Changing a nanobody against an antibiotic biosynthesis monooxygenase

The target is an antibiotic biosynthesis monooxygenase from Gammaproteobacteria.

Target sequence: MFIVTVVFEIKPEKLQNFMTEMLLQADNSLLLEPDCHQFDVCQETDEPNRVFLYEVYSNEPAFQVHLASEHFATFSAHTHEWINEKTVNTWLRS

Starting nanobody, numbered sequentially rather than by an antibody scheme: DVQLVESGGGLVQPGGSLRLSCAASESILSYYLMAWYRQGPGEQRELVAVIYRIGIIKYADSVKGRFTISRDNAKNMVYLLMSNLRPEDTAVYYCNRKKRAPWGQGTQVTVSS

The two are predicted to dock like this:
């Protein structure tokens, strides 16, 4: 399994709009991508504008399919101005 | 893991109605999208209806206006109300949280004149 973790720092005034778009994107990945197995959207307990994603794919090529998808492009276009910082890490499940 | 059990299928005449139920083993339906799929004889499994966790609902064109998906998070239930049924709606119906395995046993719907 190929694991992706993402941490966003979101502009506080856009947080509600971002969460709506983020949850829509998570469900689109689960519905439309056969090789997306898990897509969790979390907020830090004391810093709700800090958003964490835990994503599970079959392999790295499956993650590339996600990045190339129309629903990901739509998400990115809608949200890019709301994001102060985005950190992406990738992992292999031992 | 969440287990999903389909029920409510049966034999019905064309123009009839059925309500399918999907029971979840845990109180977590608000954290997942839920979808109904169907597989007719010799056919590929196809998406019929979906309810997103934020409440957006989508239908396949072949069922739009005839089928209604809903959920009751307090009861851990997802429903598919099927109206004005046609012979081409004959299939095994499945509920799932995602596009792939594992699948439940499903519930058979047969529309026969």
């Amino acid at each position: 399994m190929f694991i992706v973790t993402v941490v966003f720092e979101i502009k506080p005034e856009k947080l509600q709009n971002f969460m709506t778009e983020m949850l829509l994107q998570a469900d689109n990945s689960l519905l439309l991508e056969p090789d997306c197995h898990q897509f969790d959207v979390c907020q830090e307990t004391d810093e709700p504008n800090r958003v964490f994603l835990y994503e599970v794919y079959s392999n790295e090529p499956a993650f590339q399919v996600h990045l190339a998808s129309e629903h990901f492009a739509t998400f990115s276009a809608h949200t890019h101005e709301w994001i102060n910082e985005k950190t992406v890490n990738t992992w292999l499940r031992s | 893991d969440v287990q999903l059990v389909e029920s409510g299928g049966g034999l019905v005449q064309p123009g009839g109605s059925l309500r399918l139920s999907c029971a979840a083993s845990e109180s977590i339906l608000s954290y997942y999208l839920m979808a109904w799929y169907r597989q007719g004889p010799g056919e590929q499994r196809e998406l019929v209806a979906v309810i997103y966790r934020i409440g957006i609902i989508k239908y396949a064109d072949s069922v739009k206006g005839r089928f209604t998906i809903s959920r009751d998070n307090a009861k851990n239930m997802v429903y598919l109300l099927m109206s004005n049924l046609r012979p081409e709606d004959t299939a095994v119906y499945y509920c799932n949280r995602k596009k792939r395995a594992p699948w439940g046993q499903g519930t058979q719907v047969t529309v026969s004149s």

All structures and shifts in binding described here are computed, not measured.

Could changing the nanobody's leucine 29 and leucine 33 to isoleucine weaken the interaction? Both lie in CDR1, where Leu29 has no steady contact and Leu33 rests on target Asp27. Yes, the prediction is far worse than for the parent, the best design so far and here the starting one. No reliable pose emerges, and the two changes cannot be separated.

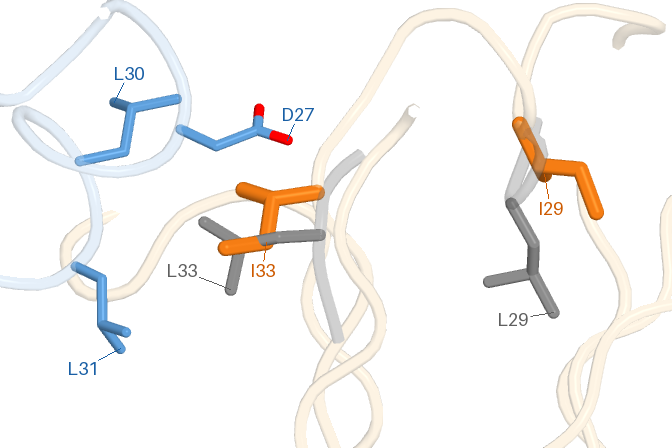
Leucines 29 and 33 to isoleucine near target Asp27, Leu30 and Leu31, with old side chains gray, new ones orange and target residues blue. Only one of the repeated predictions is pictured each time, with dashes for its possible hydrogen bonds; the text goes by what most predictions agree on, which may be fewer bonds.

Would leucine 33 to isoleucine alone, at that same contact with target Asp27, disrupt binding? Yes, predicted binding falls sharply, again without a dependable pose. Isoleucine branches closer to the backbone than leucine, a shape that may fit poorly here.

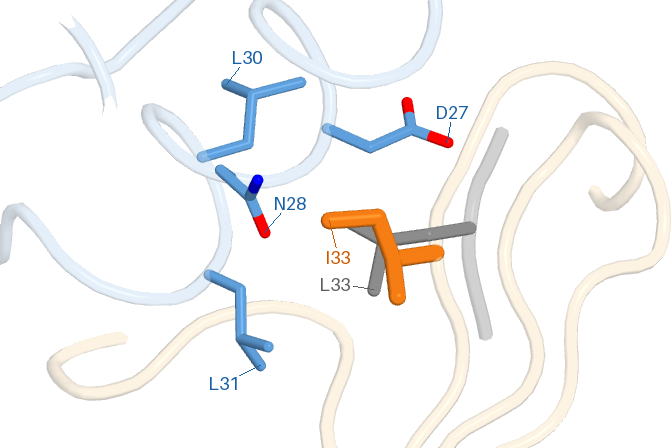
Leucine 33 to isoleucine beside target Asp27, Asn28, Leu30 and Leu31.

Would you call arginine 53 to isoleucine with lysine 99 to arginine a gain or a loss? Arg53, in CDR2, touches target Leu23 and holds Asp27 through a salt bridge and a backbone hydrogen bond, while Lys99, in CDR3, grazes target Leu30, Leu31 and Pro34. Seemingly a large predicted loss. The model cannot place this mutant with confidence. Removing the charge that pairs with Asp27 is a plausible cause, though Arg99 may contribute.

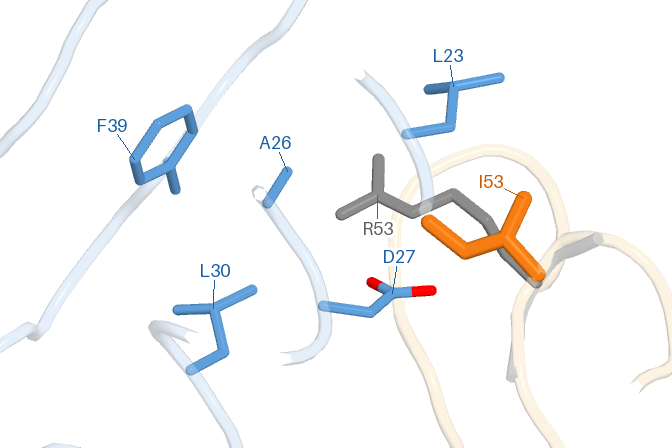
Arginine 53 to isoleucine, laid onto the parent's pose, near target Leu23, Asp27 and Phe39.

Gain, loss or no change from leucine 33 to asparagine with tyrosine 52 to glycine? Leu33 meets target Asp27, and Tyr52, in CDR2, lies across target Leu24, Asp27, Asn28 and Leu31, hydrogen bonding to Asn28. A heavy loss is predicted, with no trustworthy pose. Removing a broad ring and making a nonpolar neighbour polar probably strips away too much packing.

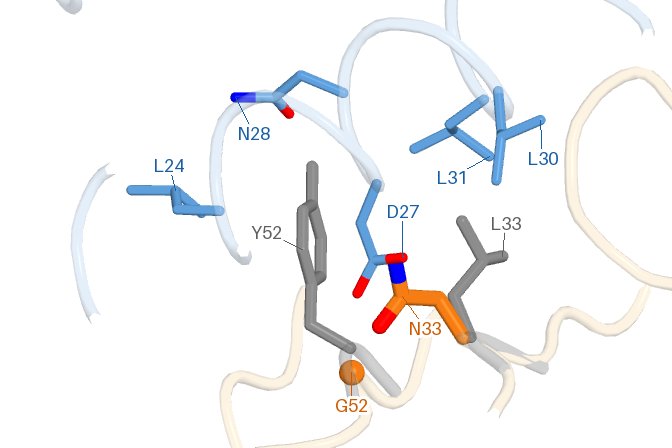
Leucine 33 to asparagine and tyrosine 52 to glycine, laid onto the parent's pose, near target Leu24, Asp27, Asn28 and Leu31.

Following lysine 98 to glycine and arginine 100 to lysine, both in CDR3, how does the mutant compare with the parent? Lys98 brushes target Leu30 and His37. Arg100 lies against target Pro34 and His37, hydrogen bonds to His37 and the Pro34 backbone, and forms a salt bridge with Asp35. The mutant is predicted to bind better and becomes the parent. Gly98 only skims target Leu30 and Leu31, but Lys100 now hydrogen bonds to the backbone of target Leu30, Glu33 and Cys36, and both it and Leu33 press on Leu30. Lysine's compact tip may suit this cluster of backbone oxygens, with glycine making room, though neither change can take sole credit.

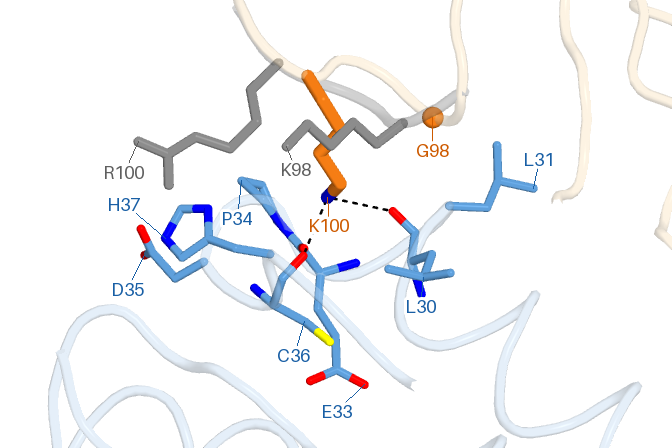
Lysine 98 to glycine and arginine 100 to lysine beside target Leu30, Leu31 and Glu33 through His37.

Does leucine 33 to valine with arginine 53 to lysine hurt binding? Leu33 now touches target Asp27, Leu30 and Leu31, and Arg53 keeps its hold on Leu23 and Asp27. Yes, predicted binding suffers. Val33 misses target Leu30, Lys53 lacks the salt bridge, and the nanobody's Leu47 and Tyr52 come off target Leu31. New backbone hydrogen bonds, from Val33 to target Asp27 and from the nanobody's Arg97 to target His37, apparently do not compensate.

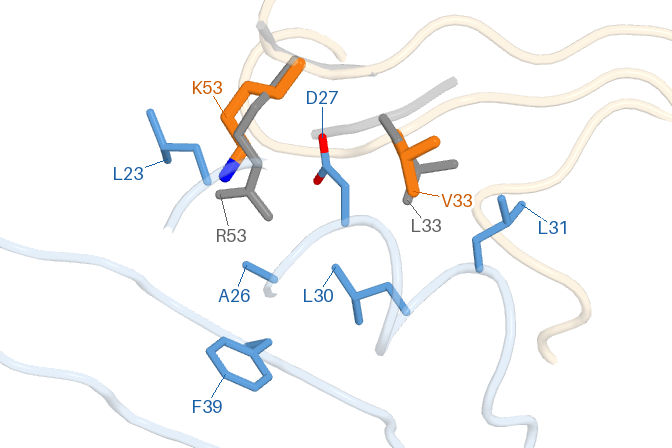
Leucine 33 to valine and arginine 53 to lysine near target Leu23, Asp27, Leu30 and Leu31.

Could methionine 34 to isoleucine with lysine 100 to arginine weaken the interaction? Met34, in CDR1, has no steady contact, while Lys100 bonds to the target backbone at Leu30, Glu33 and Cys36. Unlikely; predicted binding stays similar, and the parent is kept. Ile34 makes no lasting contact either. Arg100 retains the Leu30 packing and the bonds to Leu30 and Cys36, suggesting that either positive side chain can serve, unless the two changes offset each other.

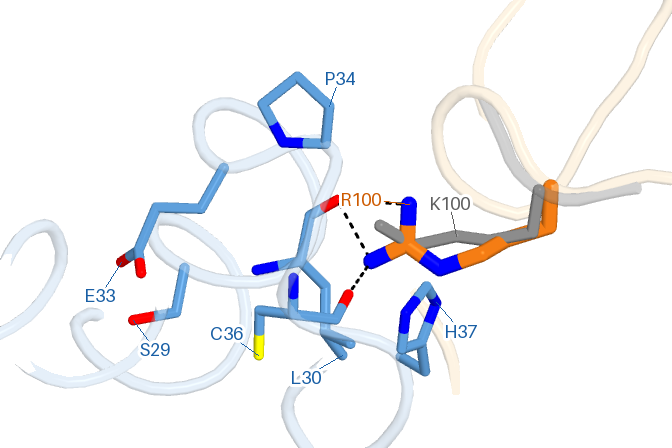
Lysine 100 to arginine near target Leu30, Glu33 and Cys36.

Would arginine 53 to lysine alone, at the contact with target Leu23 and Asp27, disrupt binding? Yes, binding is predicted to weaken. Lys53 keeps the Leu23 contact and the backbone hydrogen bond but loses the salt bridge and packing with Asp27. Charge alone seems insufficient, and arginine's longer reach and flat tip probably matter.

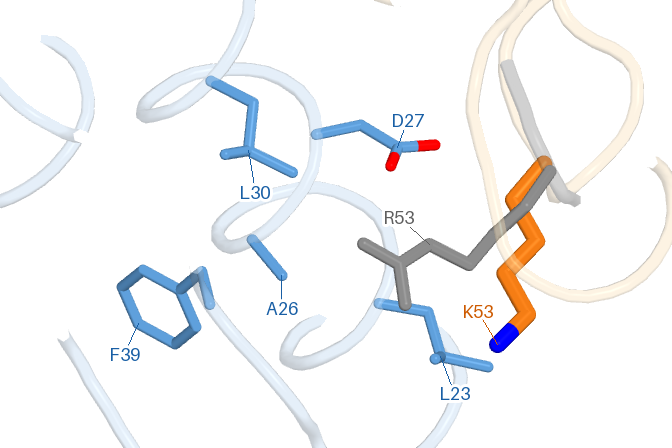
Arginine 53 to lysine near target Leu23, Ala26 and Asp27.

Is leucine 33 to asparagine with arginine 53 to tyrosine a gain or a loss, in your view? Both old residues touch target Asp27, with Leu33 also on Leu30 and Leu31, and Arg53 on Leu23. Seemingly a severe predicted loss, with no convincing pose. Asparagine is a poor partner for leucines and tyrosine cannot form the salt bridge, so either could be responsible.

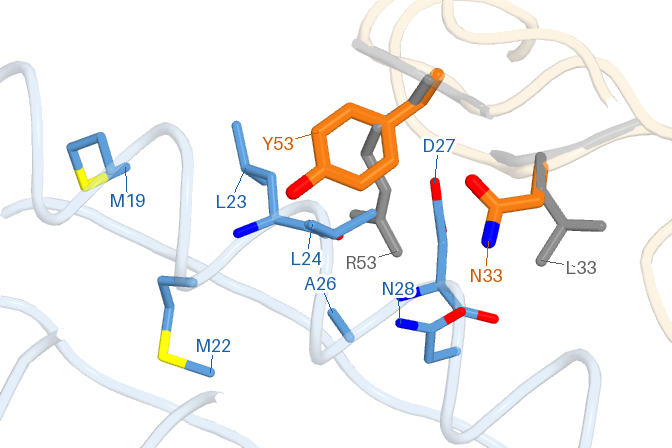
Leucine 33 to asparagine and arginine 53 to tyrosine, laid onto the parent's pose, near target Leu23, Leu24, Asp27 and Asn28.

Gain, loss or no change from leucine 33 to methionine with isoleucine 56 to leucine? Leu33 covers target Asp27, Leu30 and Leu31, and Ile56, in CDR2, leans on target Leu24. A predicted gain, and both changes are carried forward. Met33 keeps the same partners, Leu56 only grazes Leu24, and Lys100 loses its contacts with target Leu30 and Glu33. Flexible methionine may fit more comfortably, but the contacts do not explain the gain.

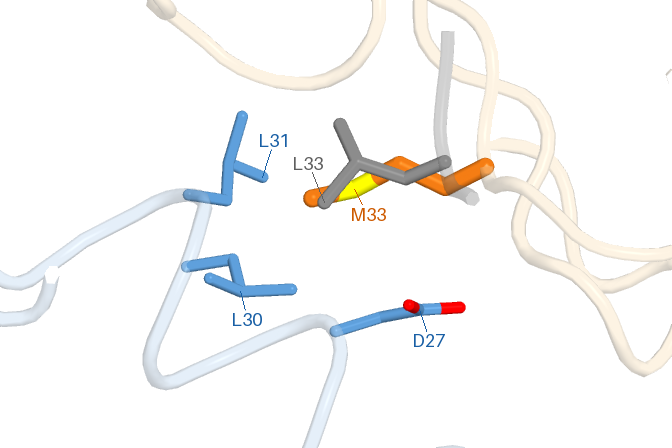
Leucine 33 to methionine against target Asp27, Leu30 and Leu31.

Following isoleucine 54 to leucine, how does binding compare with the parent's? Ile54, in CDR2, sits on the target's helical Thr20, Leu23 and Leu24. Predicted binding is comparable, so the parent stays. Leu54 gives up Leu24, while Lys100 regains contacts with target Leu30 and Cys36, perhaps balancing the loss.

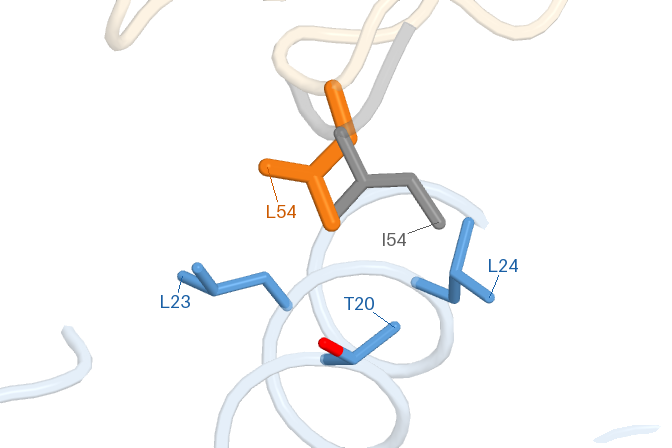
Isoleucine 54 to leucine beside target Thr20, Leu23 and Leu24.

Does isoleucine 54 to methionine, on the same patch of target Thr20, Leu23 and Leu24, hurt binding? Yes, the prediction is worse. Met54 touches only Leu23, suggesting that a branched side chain covers this patch better than a slender one.

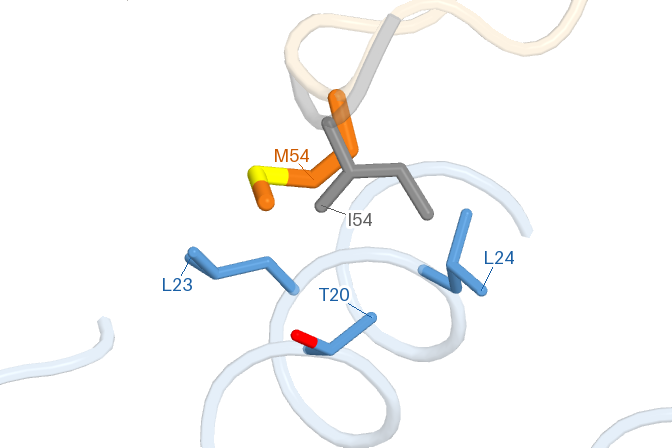
Isoleucine 54 to methionine beside target Thr20, Leu23 and Leu24.

Could methionine 34 to isoleucine alone, at a position with no steady target contact, weaken the interaction? Unlikely; it is predicted to strengthen it, and this mutant becomes the parent. Ile34 still stays off the target, but Lys100 picks up packing on target Leu30 and bonds to the Glu33 and Pro34 backbone. The effect is presumably indirect, perhaps through the nanobody's core. It may also depend on context, since the earlier pairing with Arg100, in another parent, showed no gain.

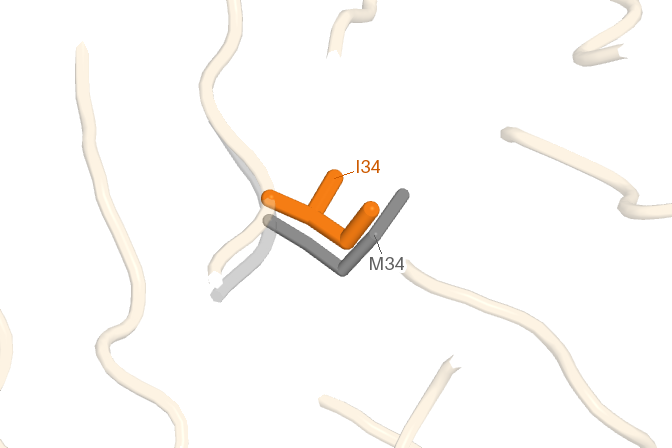
Methionine 34 to isoleucine, with no target residue close enough to be drawn.

Would valine 50 to leucine with lysine 100 to valine disrupt binding? Val50, in CDR2, meets target Leu31, and Lys100 lies on target Leu30 while bonding to the backbone of Leu30, Glu33, Pro34 and Cys36. Yes, predicted binding drops steeply. Val100, short and nonpolar, makes no steady contact. Leu50 hardly reaches target Leu31, and the nanobody's Leu47 and Tyr52 lose it. Both the missing hydrogen bonds and the disturbed packing probably count.

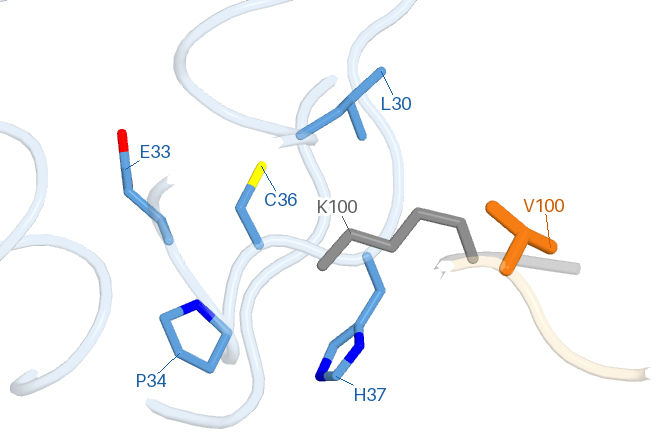
Lysine 100 to valine near target Leu30, Glu33, Pro34 and Cys36.

Would you judge arginine 53 to isoleucine alone, at the contact with target Leu23 and Asp27, a gain or a loss? Seemingly a large predicted loss. Ile53 still touches Asp27 and keeps the backbone hydrogen bond, but the salt bridge and Leu23 contact vanish, and Tyr52 leaves target Leu31. As with lysine, the backbone bond appears unable to make up for arginine's side chain.

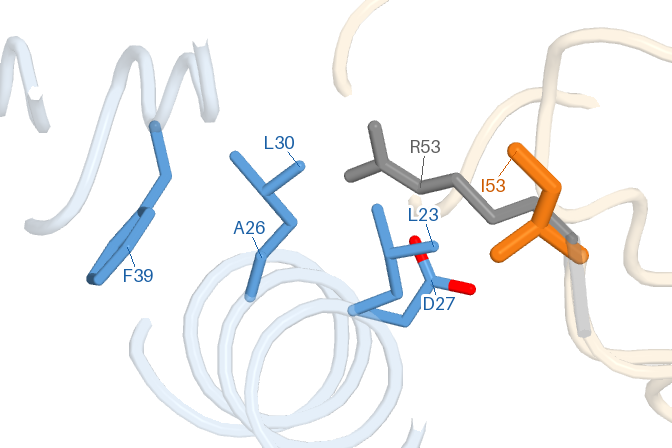
Arginine 53 to isoleucine near target Leu23, Ala26 and Asp27.

Gain, loss or no change from glycine 98 to alanine, where the glycine skims target Leu30 and Leu31? A predicted loss. Ala98 settles on Leu30, but Lys100 loses its own packing there and its bonds to target Glu33 and Pro34. Even a methyl group may crowd the lysine or reshape the loop.

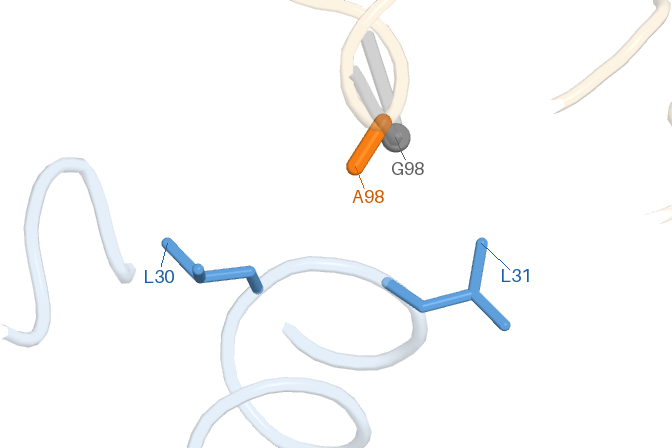
Glycine 98 to alanine beside target Leu30 and Leu31.

The best design overall carries leucine 33 to methionine, methionine 34 to isoleucine, isoleucine 56 to leucine, lysine 98 to glycine and arginine 100 to lysine. It is predicted to bind far better than the start, with a confidently modelled interface.

Final sequence: DVQLVESGGGLVQPGGSLRLSCAASESILSYYMIAWYRQGPGEQRELVAVIYRIGLIKYADSVKGRFTISRDNAKNMVYLLMSNLRPEDTAVYYCNRGKKAPWGQGTQVTVSS

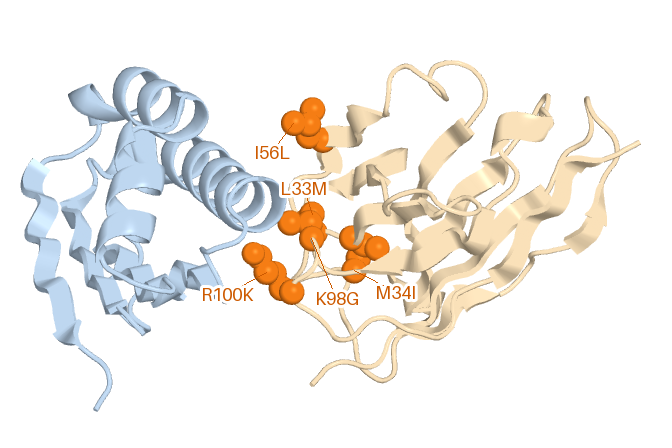
The final complex, with the target pale blue, the nanobody pale orange and the changed side chains as orange spheres.

What does this target want from a binder? The predictions favor nonpolar cover for its helical leucines: the nanobody's Met33 on Leu30 and Leu31, framework Leu47 and Val50 on Leu31, and a branched isoleucine or leucine at 54 on Thr20 and Leu23. Tyr52 spans Leu24 to Leu31 and hydrogen bonds to Asn28. Two positive side chains complete the interface, arginine at 53 for target Asp27, and lysine, or possibly arginine, at 100 for the target backbone from Leu30 to Cys36. Glycine at 98 and isoleucine at 34 appear to support that lysine.

The predictions argue against replacing the nanobody's Arg53, even with lysine, and against isoleucine at 33, methionine at 54 and alanine at 98. Asparagine or valine at 33, leucine at 50, glycine at 52 and valine at 100 also look unfavorable, though each appears only alongside another change.